The target is a DUF4180 domain-containing protein from a Gammaproteobacteria bacterium, possibly just one domain of it. Its site is mostly helical, with greasy side chains flanked by charged and polar ones.

Target sequence: MQFNQLSEVMTLLGESFDRGGGLIIRETELGENFFDLSTGLAGELFQKFCNYQQKLAIVIGDLGNYSERLQELASEHRKHQNVRCREF

Starting antibody Fv: VH: EVQLVESGGGLVKPGGSLKLSCTASGFTFSSYLMSWVRQTPEKRLEWVAFINSGGNIIYYPDTVKGRFTISRDNAENTLYLQMSSLKSEDTAIYYCARGRQVIPEYWGLGTTLTVSS VL: DIQMTQSPSSLSASLGGRVTITCKASQDISKFLAWYQHKPGKGPRLLIHYGKILQPGIPSRFSGSGSGRDYSFSISNLEPEDVATYYCLQLYEFLSFGAGTKLELK

Predicted complex (target, then binder):
């Protein structure tokens, strides 16, 4: 299922609570609206995770090389931001 | 049928302590985020705590942080609220609620705490 | 903290009529708002989430609308069982409730 609507934000937040306070979302799980800045979808997702102090990592890149380093960073809480986008 | 039954309310003097319990049935308790919400004598609703399904992610508003502790026993299908350093403004009906994500979806009937001299 | 200003604090209406209750948030909450019905001796009942989506089993005479900071809740074709106190709840950043609206019948 691809995340593509504002109404789906709370569902992803709920998943982060079930996964110990963090969520990794891969590029293939994101719909077109996430990448379109005018929709506000990415910004709202990031803001909601920050508001609820949950960690979020967005993994962009599908060359088949998915480092454990990026996965570890996606699961870690960051003091400046709870949310990171990483290209791999 | 989803059921949530709160208990343990009563009359306590300021500075005292009391532990509330909420027994759950009719659903898989260990799969749900749970919360405590209270209704004051002025009929205001105030969130006081929530806890994730695993019991390791817990949040409180500043009004109760440091004085209240939420916990759960998933083997006994029971949610708890340990309250200490109680103040008159803690007087309320305390509701246990099952979350759909963070939204309190199903609520119990409540148990009444009165903090009075 | 996000504050919810709910109005009116009370209202009185006739059977079969329509009422509207409003909540204004201190900031944009992007439709992360719910509406509850609360009757004495019972737990609150979730009616509407995400500003407008009815919970299963809630009659369609209940409705919600709004965006940004401004939200409305309406009951049409009022029935005796609608006598209750109604609350909005923001879920944009943790939980804050409106002060409630007590609905009475004339």
């Amino acid at each position: 299922m691809q995340f593509n609507q504002l109404s789906e934000v709370m569902t992803l937040l709920g998943e982060s609570f079930d996964r110990g306070g963090g969520l990794i979302i891969r590029e293939t799980e994101l719909g077109e609206n996430f990448f379109d800045l005018s929709t506000g979808l990415a910004g709202e997702l990031f803001q909601k995770f920050c508001n609820y102090q949950q960690k979020l990592a967005i993994v962009i890149g599908d060359l088949g090389n998915y480092s454990e380093r990026l996965q570890e960073l996606a699961s870690e809480h960051r003091k400046h931001q709870n949310v990171r986008c990483r290209e791999f | 049928e989803v059921q949530l039954v709160e208990s343990g309310g009563g009359l306590v003097k300021p500075g005292g302590s009391l532990k509330l319990s909420c027994t759950a049935s009719g659903f898989t308790f260990s799969s749900y985020l749970m919360s405590w919400v209270r209704q004051t004598p002025e009929k205001r609703l105030e969130w006081v705590a929530f806890i994730n399904s695993g019991g390791n992610i817990i949040y409180y508003p500043d009004t109760v942080k440091g004085r209240f502790t939420i916990s759960r026993d998933n083997a006994e299908n029971t949610l708890y609220l340990q309250m200490s350093s109680l103040k008159s403004e803690d007087t309320a009906i305390y509701y246990c609620a099952r979350g759909r994500q963070v939204i309190p979806e199903y609520w119990g009937l409540g148990t009444t705490l009165t903090v009075s001299s | 903290d996000i504050q919810m200003t709910q109005s009116p604090s009370s209202l009185s209406a006739s059977l079969g009529g329509r009422v509207t209750i409003t909540c204004k948030a201190s900031q944009d909450i992007s439709k992360f708002l719910a509406w509850y019905q609360h009757k004495p001796g019972k737990g609150p009942r979730l009616l509407i989430h995400y500003g407008k989506i009815l919970q299963p089993g809630i009659p369609s005479r209940f409705s919600g609308s709004g965006s940004g900071r401004d939200y409305s809740f309406s009951i049409s074709n009022l029935e005796p069982e609608d006598v209750a106190t109604y609350y909005c709840l923001q879920l944009y950043e943790f939980l804050s409730f409106g002060a409630g609206t007590k609905l009475e019948l004339k």

H: and L: mark the antibody's heavy and light chains, each numbered sequentially, and unprefixed residues belong to the target. Every structure and binding effect here is computed, not measured. Each mutant is built on the best design so far, the incumbent, and compared with it.

## Two positions in CDR-L3

Does L:Tyr92→Lys with L:Phe94→Leu make a weaker binder?

Yes, it is predicted to be weaker. L:Tyr92 originally packs against Gln47 and L:Phe94 against Tyr52, and both make backbone hydrogen bonds. The mutant has no reliable pose, so its contacts are unknown, though lysine near Lys48 could be repelled. We keep the starting design.

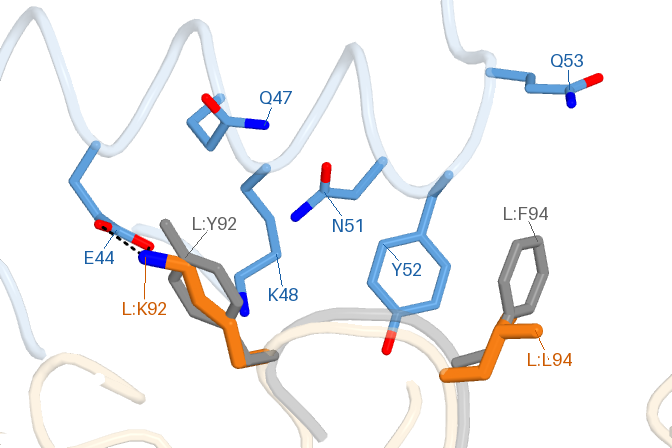
L:Tyr92→Lys and L:Phe94→Leu near Lys48 and Tyr52, with old side chains gray, new ones orange and target residues blue. In every panel, a dashed line is a polar contact in that particular model; the text follows the consensus of the predictions, so the two can differ.

## A tyrosine in, a tyrosine out

Can I order H:Asn52→Tyr with L:Tyr92→Ser without worrying about losing binding?

No, predicted binding drops. H:Asn52 in CDR-H2 rests against Phe17 and hydrogen-bonds to its backbone, which a bulky ring may be unable to do. The mutant cannot be placed confidently, leaving the cause open.

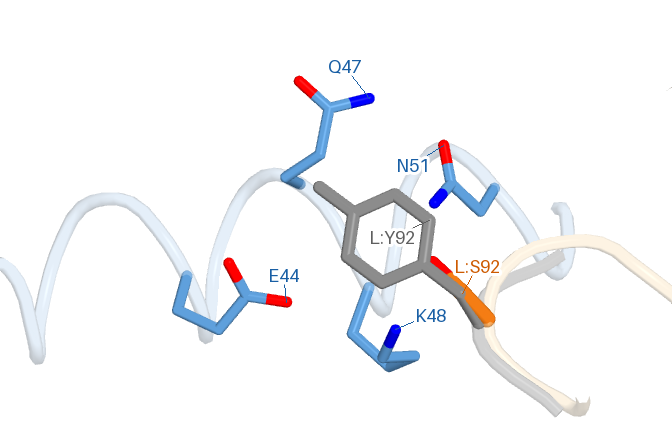
L:Tyr92→Ser, laid onto the earlier pose, near Gln47, Lys48 and Asn51.

## Two positions in CDR-H2

True or false: H:Asn52→Trp with H:Tyr59→Asn binds about as well as the incumbent?

False; modelled binding is worse. H:Tyr59 normally packs against Phe17 and Gln53 and hydrogen-bonds to Gln54 and the nearby backbone. Asparagine may lack that reach, and tryptophan may crowd Phe17, but the pose is too uncertain to tell.

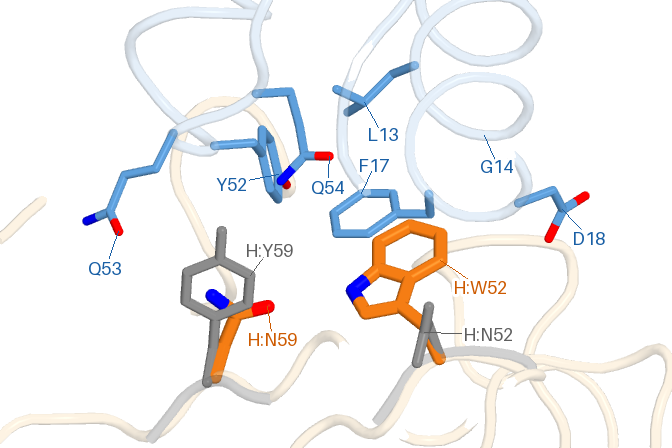
H:Asn52→Trp and H:Tyr59→Asn, laid onto the earlier pose, near Phe17, Tyr52 and Gln54.

## Leucine in CDR-H3

Would H:Val102→Leu weaken binding?

No, the prediction is about equal. Valine packs against Phe17 and Tyr52, and the longer leucine also reaches Met10 and Leu13. This hydrophobic patch seems to accept either, without rewarding the extra contact. Valine stays.

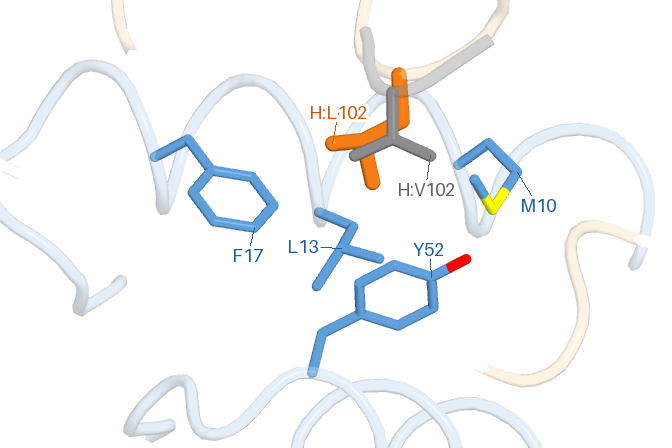
H:Val102→Leu among Met10, Leu13, Phe17 and Tyr52.

## An amide at L:92

Is L:Tyr92→Asn safe to order?

Yes, predicted binding improves greatly. Tyrosine lies against Gln47 and hydrogen-bonds to Lys48 and Asn51 through its backbone. Asparagine keeps the Asn51 bond, while its side chain packs against Lys48 and hydrogen-bonds to it. An amide oxygen is a natural partner for lysine, which probably explains the gain. This mutant becomes the incumbent.

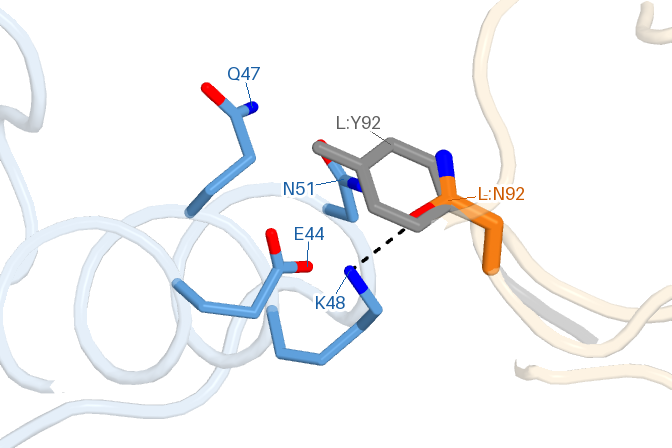
L:Tyr92→Asn beside Gln47, Lys48 and Asn51.

## Position 50 on both chains

H:Phe50→Asp with L:Tyr50→Trp leaves binding about the same: true or false?

False; it is predicted to bind far worse. In CDR-L2, tryptophan covers Leu6 and Ser7 just as tyrosine does. Aspartate, however, gives up the packing of H:Phe50 against Phe17. A charge beside that greasy ring is the likelier culprit, though neither mutation is tried alone.

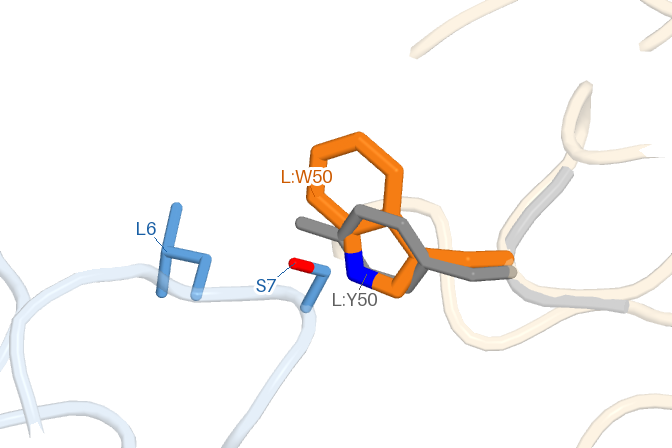
L:Tyr50→Trp beside Leu6 and Ser7.

## Histidine in CDR-H1

I wonder whether H:Leu33→His with H:Gly99→Ala makes this a weaker binder?

It is predicted to be stronger, in fact. Leucine touches only Phe17, whereas histidine also packs against Asp18 and hydrogen-bonds to it. A polar ring plausibly suits this border between grease and charge. H:Ala99 makes no lasting target contact but could help by shaping CDR-H3. Both mutations join the incumbent.

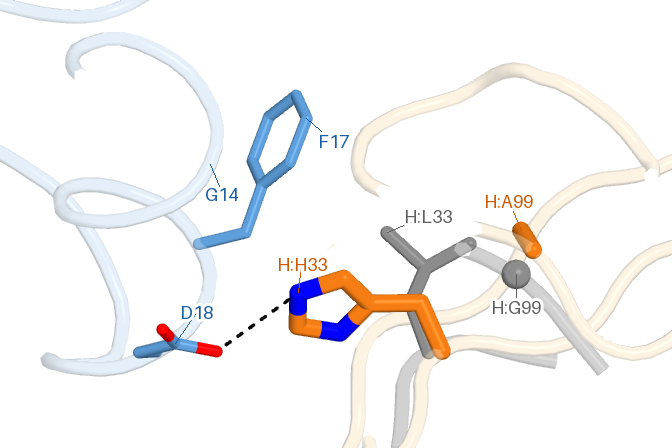
H:Leu33→His and H:Gly99→Ala, with Gly14, Phe17 and Asp18.

## Glycine in CDR-H3

Can I order H:Gln101→Gly and expect binding to hold?

No, predicted binding falls sharply. Glutamine lies across Met10, Thr11 and Gly14, while glycine only grazes the helix. Gly14 has no side chain, so the antibody probably needs to fill the space above it. Glycine may also loosen the loop.

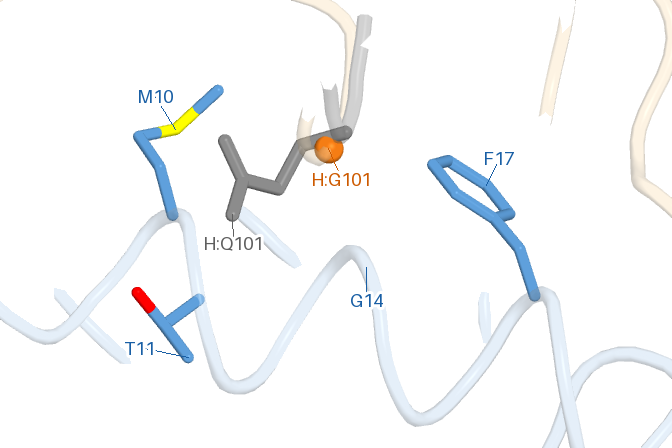
H:Gln101→Gly opposite Met10, Thr11 and Gly14.

## Two charges and an amide

True or false: combining H:Tyr59→Arg, L:Ser30→Asn and L:Asn92→Asp matches the incumbent?

False; computed binding is much worse. L:Asp92 forms a salt bridge with Lys48 but sits close to the like-charged Glu44. H:Arg59 still hydrogen-bonds to Gln54, yet loses tyrosine's packing on Phe17 and Tyr52. L:Asn30 preserves serine's bond to Glu44, so repulsion and lost packing are the main suspects.

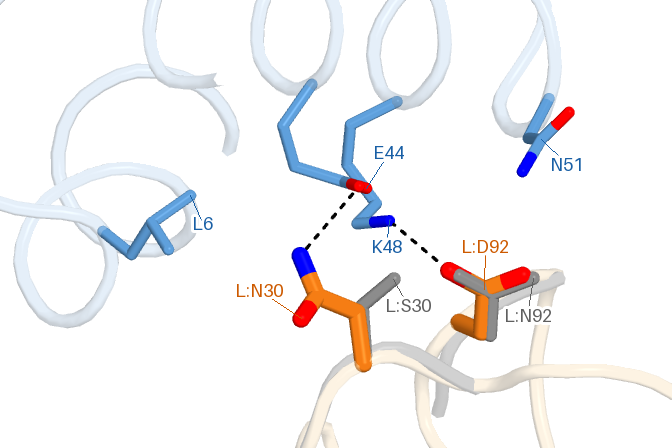
L:Asn92→Asp and L:Ser30→Asn near Glu44, Lys48 and Asn51.

## Moving a histidine

Does H:His33→Leu with H:Ile57→His weaken the binder?

Yes, the prediction is weaker. Leucine keeps Phe17 but lets go of Asp18. At H:57, isoleucine touches Phe17 and Gly20, and histidine only Gly20. H:Asn52 and H:Ser53 pick up bonds to Asp18, apparently without making up the difference. This supports H:His33 without isolating it.

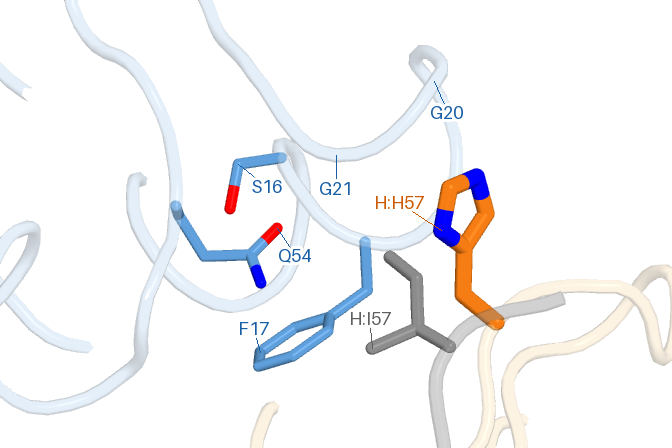
H:Ile57→His near Phe17 and Gly20.

## Rearranging aromatics

Can I safely order H:Tyr59→Ala, L:Phe32→Leu and L:Asn92→Tyr together?

No, a large loss is predicted, and no dependable pose emerges. The mutant undoes the helpful asparagine, strips the ring from H:59 and shrinks L:Phe32, which spans Val9, Met10, Glu44 and Lys48 from CDR-L1. Any of these could contribute.

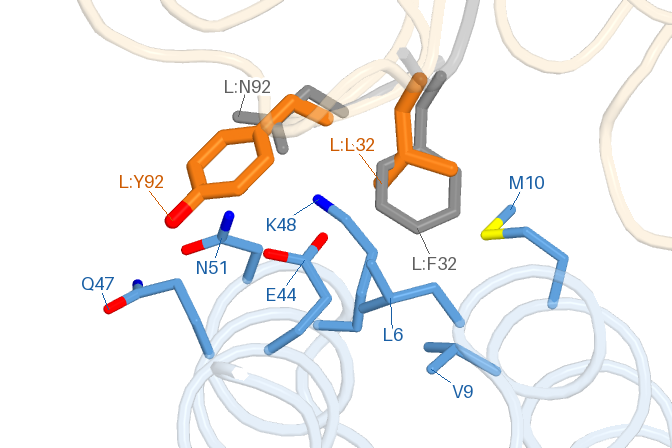
L:Asn92→Tyr and L:Phe32→Leu near Val9, Met10, Glu44 and Lys48.

## Around Tyr52

H:Tyr59→Lys, H:Val102→Thr and L:Leu91→Val together make little difference: true or false?

False; binding is modelled as far worse. In the incumbent, H:Tyr59 and H:Val102 pack against Phe17 and Tyr52, and the L:Leu91 backbone hydrogen-bonds to Tyr52. More polar side chains may suit this aromatic patch poorly, but there is no trustworthy pose to check.

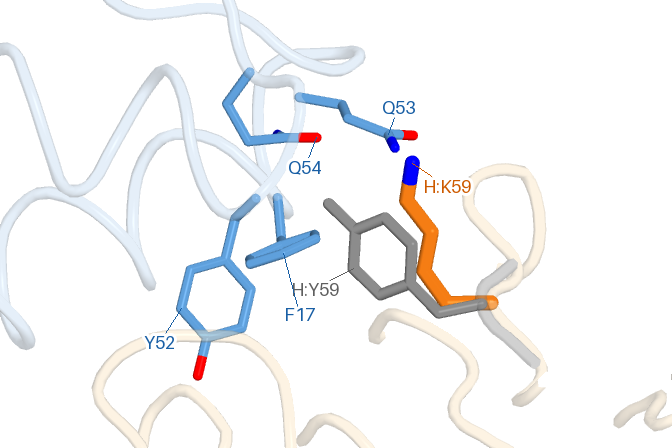
H:Tyr59→Lys near Phe17, Tyr52 and Gln54.

## Tryptophan in CDR-L1

Is the L:Phe32→Trp mutant a weaker binder?

No, it is predicted to be equivalent. Tryptophan keeps the packing on Val9, Met10 and Lys48, reaches Ser7, and trades packing on Glu44 for a hydrogen bond. Either ring seems to serve, and the incumbent keeps phenylalanine.

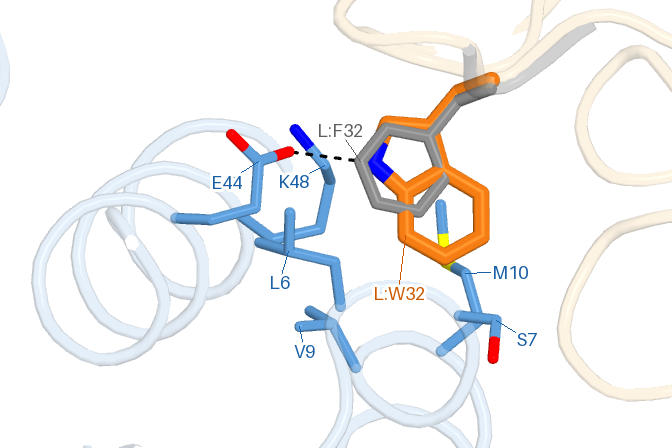
L:Phe32→Trp among Ser7, Val9, Met10, Glu44 and Lys48.

## Serine and leucine

Could I order H:Tyr59→Ser with L:Asn92→Leu without losing binding?

No, expect a steep drop. Serine makes no steady contact where tyrosine reaches Phe17, Tyr52 and Gln54. Leucine is close to asparagine in size, but its side chain cannot hydrogen-bond and only brushes Lys48. Both losses probably matter.

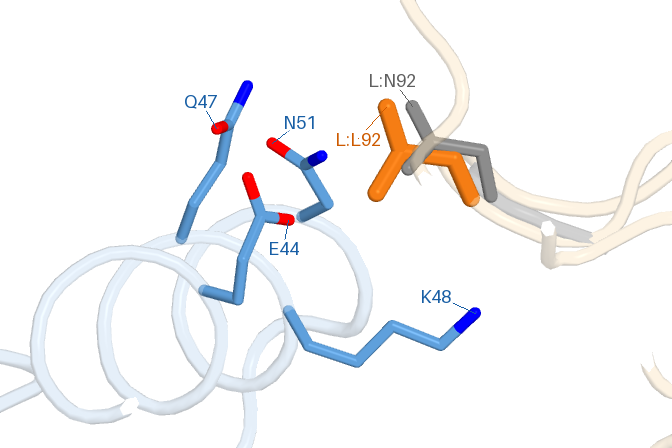
L:Asn92→Leu beside Glu44, Lys48 and Asn51.

## CDR-H2 and CDR-L1 together

True or false: H:Ser53→Thr, H:Ile57→Ala and L:Phe32→Trp together bind about like the incumbent?

False; predicted binding is better. Serine only skims Phe17, whereas threonine packs against Asp18 and hydrogen-bonds to it through side chain and backbone. H:Asn52 now bonds to Asp18 too. Alanine gives up most of isoleucine's contact, and tryptophan reaches Leu13 and bonds to Glu44.

Since tryptophan alone is neutral, the tighter hold on Asp18 is a plausible explanation, though the credit cannot be divided. All three mutations enter the incumbent.

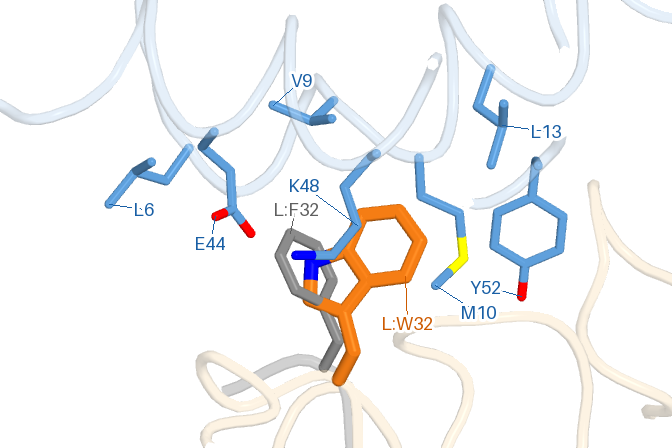
L:Phe32→Trp among Val9, Met10, Leu13, Glu44 and Lys48.

## Isoleucine in CDR-L3

Might L:Phe94→Ile make a weaker binder?

Yes, much weaker by prediction. Phenylalanine packs against Tyr52 and Gln53, and its backbone hydrogen-bonds to Tyr52. Isoleucine holds none of these contacts. With the earlier leucine mutant, this suggests that the flat ring matters more than greasiness alone.

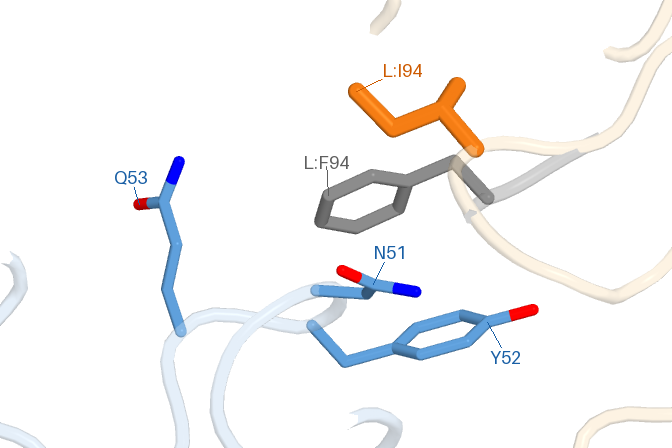
L:Phe94→Ile beside Asn51, Tyr52 and Gln53.

## Aliphatic side chains for rings

Can I order H:His33→Val, H:Phe50→Ile and L:Trp32→Met without worry?

No, computed binding drops a long way. Valine loses histidine's bond to Asp18, isoleucine falls away from Phe17, and methionine keeps only Met10 from tryptophan's broad footprint. The neighbouring H:Asn52 and H:Thr53 also lose contacts with Asp18. The losses probably add up, and the incumbent stands.

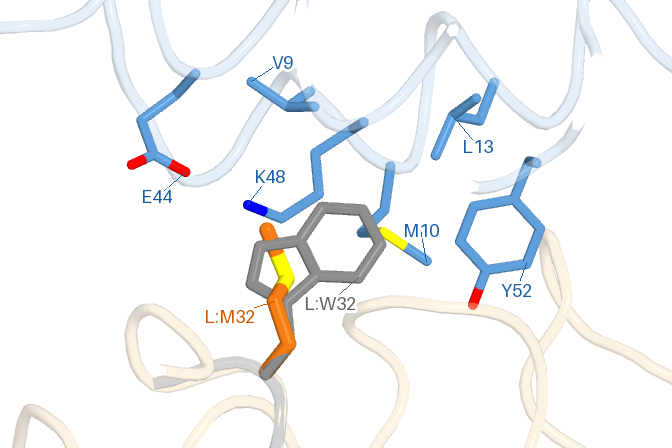
L:Trp32→Met near Val9, Met10, Leu13, Glu44 and Lys48.

## What this target wants

The best design carries H:Leu33→His, H:Ser53→Thr, H:Ile57→Ala, H:Gly99→Ala, L:Phe32→Trp and L:Tyr92→Asn. It has a confidently modelled interface and is predicted to bind far better than the start.

Final sequence: VH: EVQLVESGGGLVKPGGSLKLSCTASGFTFSSYHMSWVRQTPEKRLEWVAFINTGGNAIYYPDTVKGRFTISRDNAENTLYLQMSSLKSEDTAIYYCARARQVIPEYWGLGTTLTVSS VL: DIQMTQSPSSLSASLGGRVTITCKASQDISKWLAWYQHKPGKGPRLLIHYGKILQPGIPSRFSGSGSGRDYSFSISNLEPEDVATYYCLQLNEFLSFGAGTKLELK

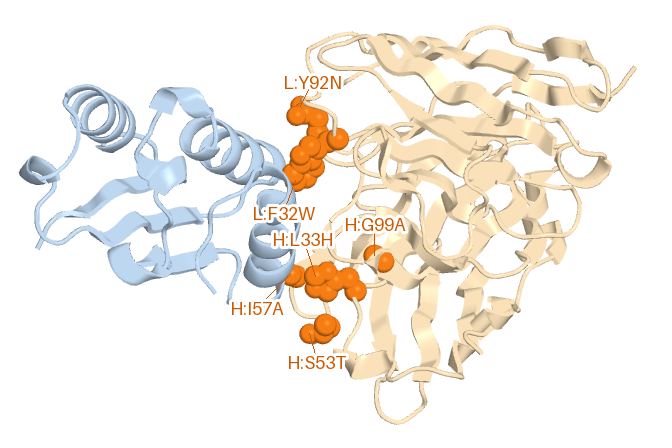
The whole final complex, target pale blue and antibody pale orange, with side chains that differ from the start as orange spheres.

The predictions favor a hydrophobic, largely aromatic cover for Met10, Phe17 and Tyr52. That means H:Phe50, H:Tyr59 and L:Phe94, with valine or leucine at H:102 and phenylalanine or tryptophan at L:32. H:Gln101 supplies the reach to lie over Gly14.

At the charged edges, they favor compact, neutral hydrogen-bonding side chains. L:Asn92 against Lys48 is the clearest single gain, while H:His33, H:Asn52 and H:Thr53 together hold Asp18.

They argue against cutting H:101 back to glycine or giving L:94 an aliphatic side chain. With less certainty, because these mutations come in groups, they also disfavor replacing H:Phe50 or H:Tyr59, putting a large ring at H:52, and placing a charge at L:92, where Glu44 and Lys48 are both close.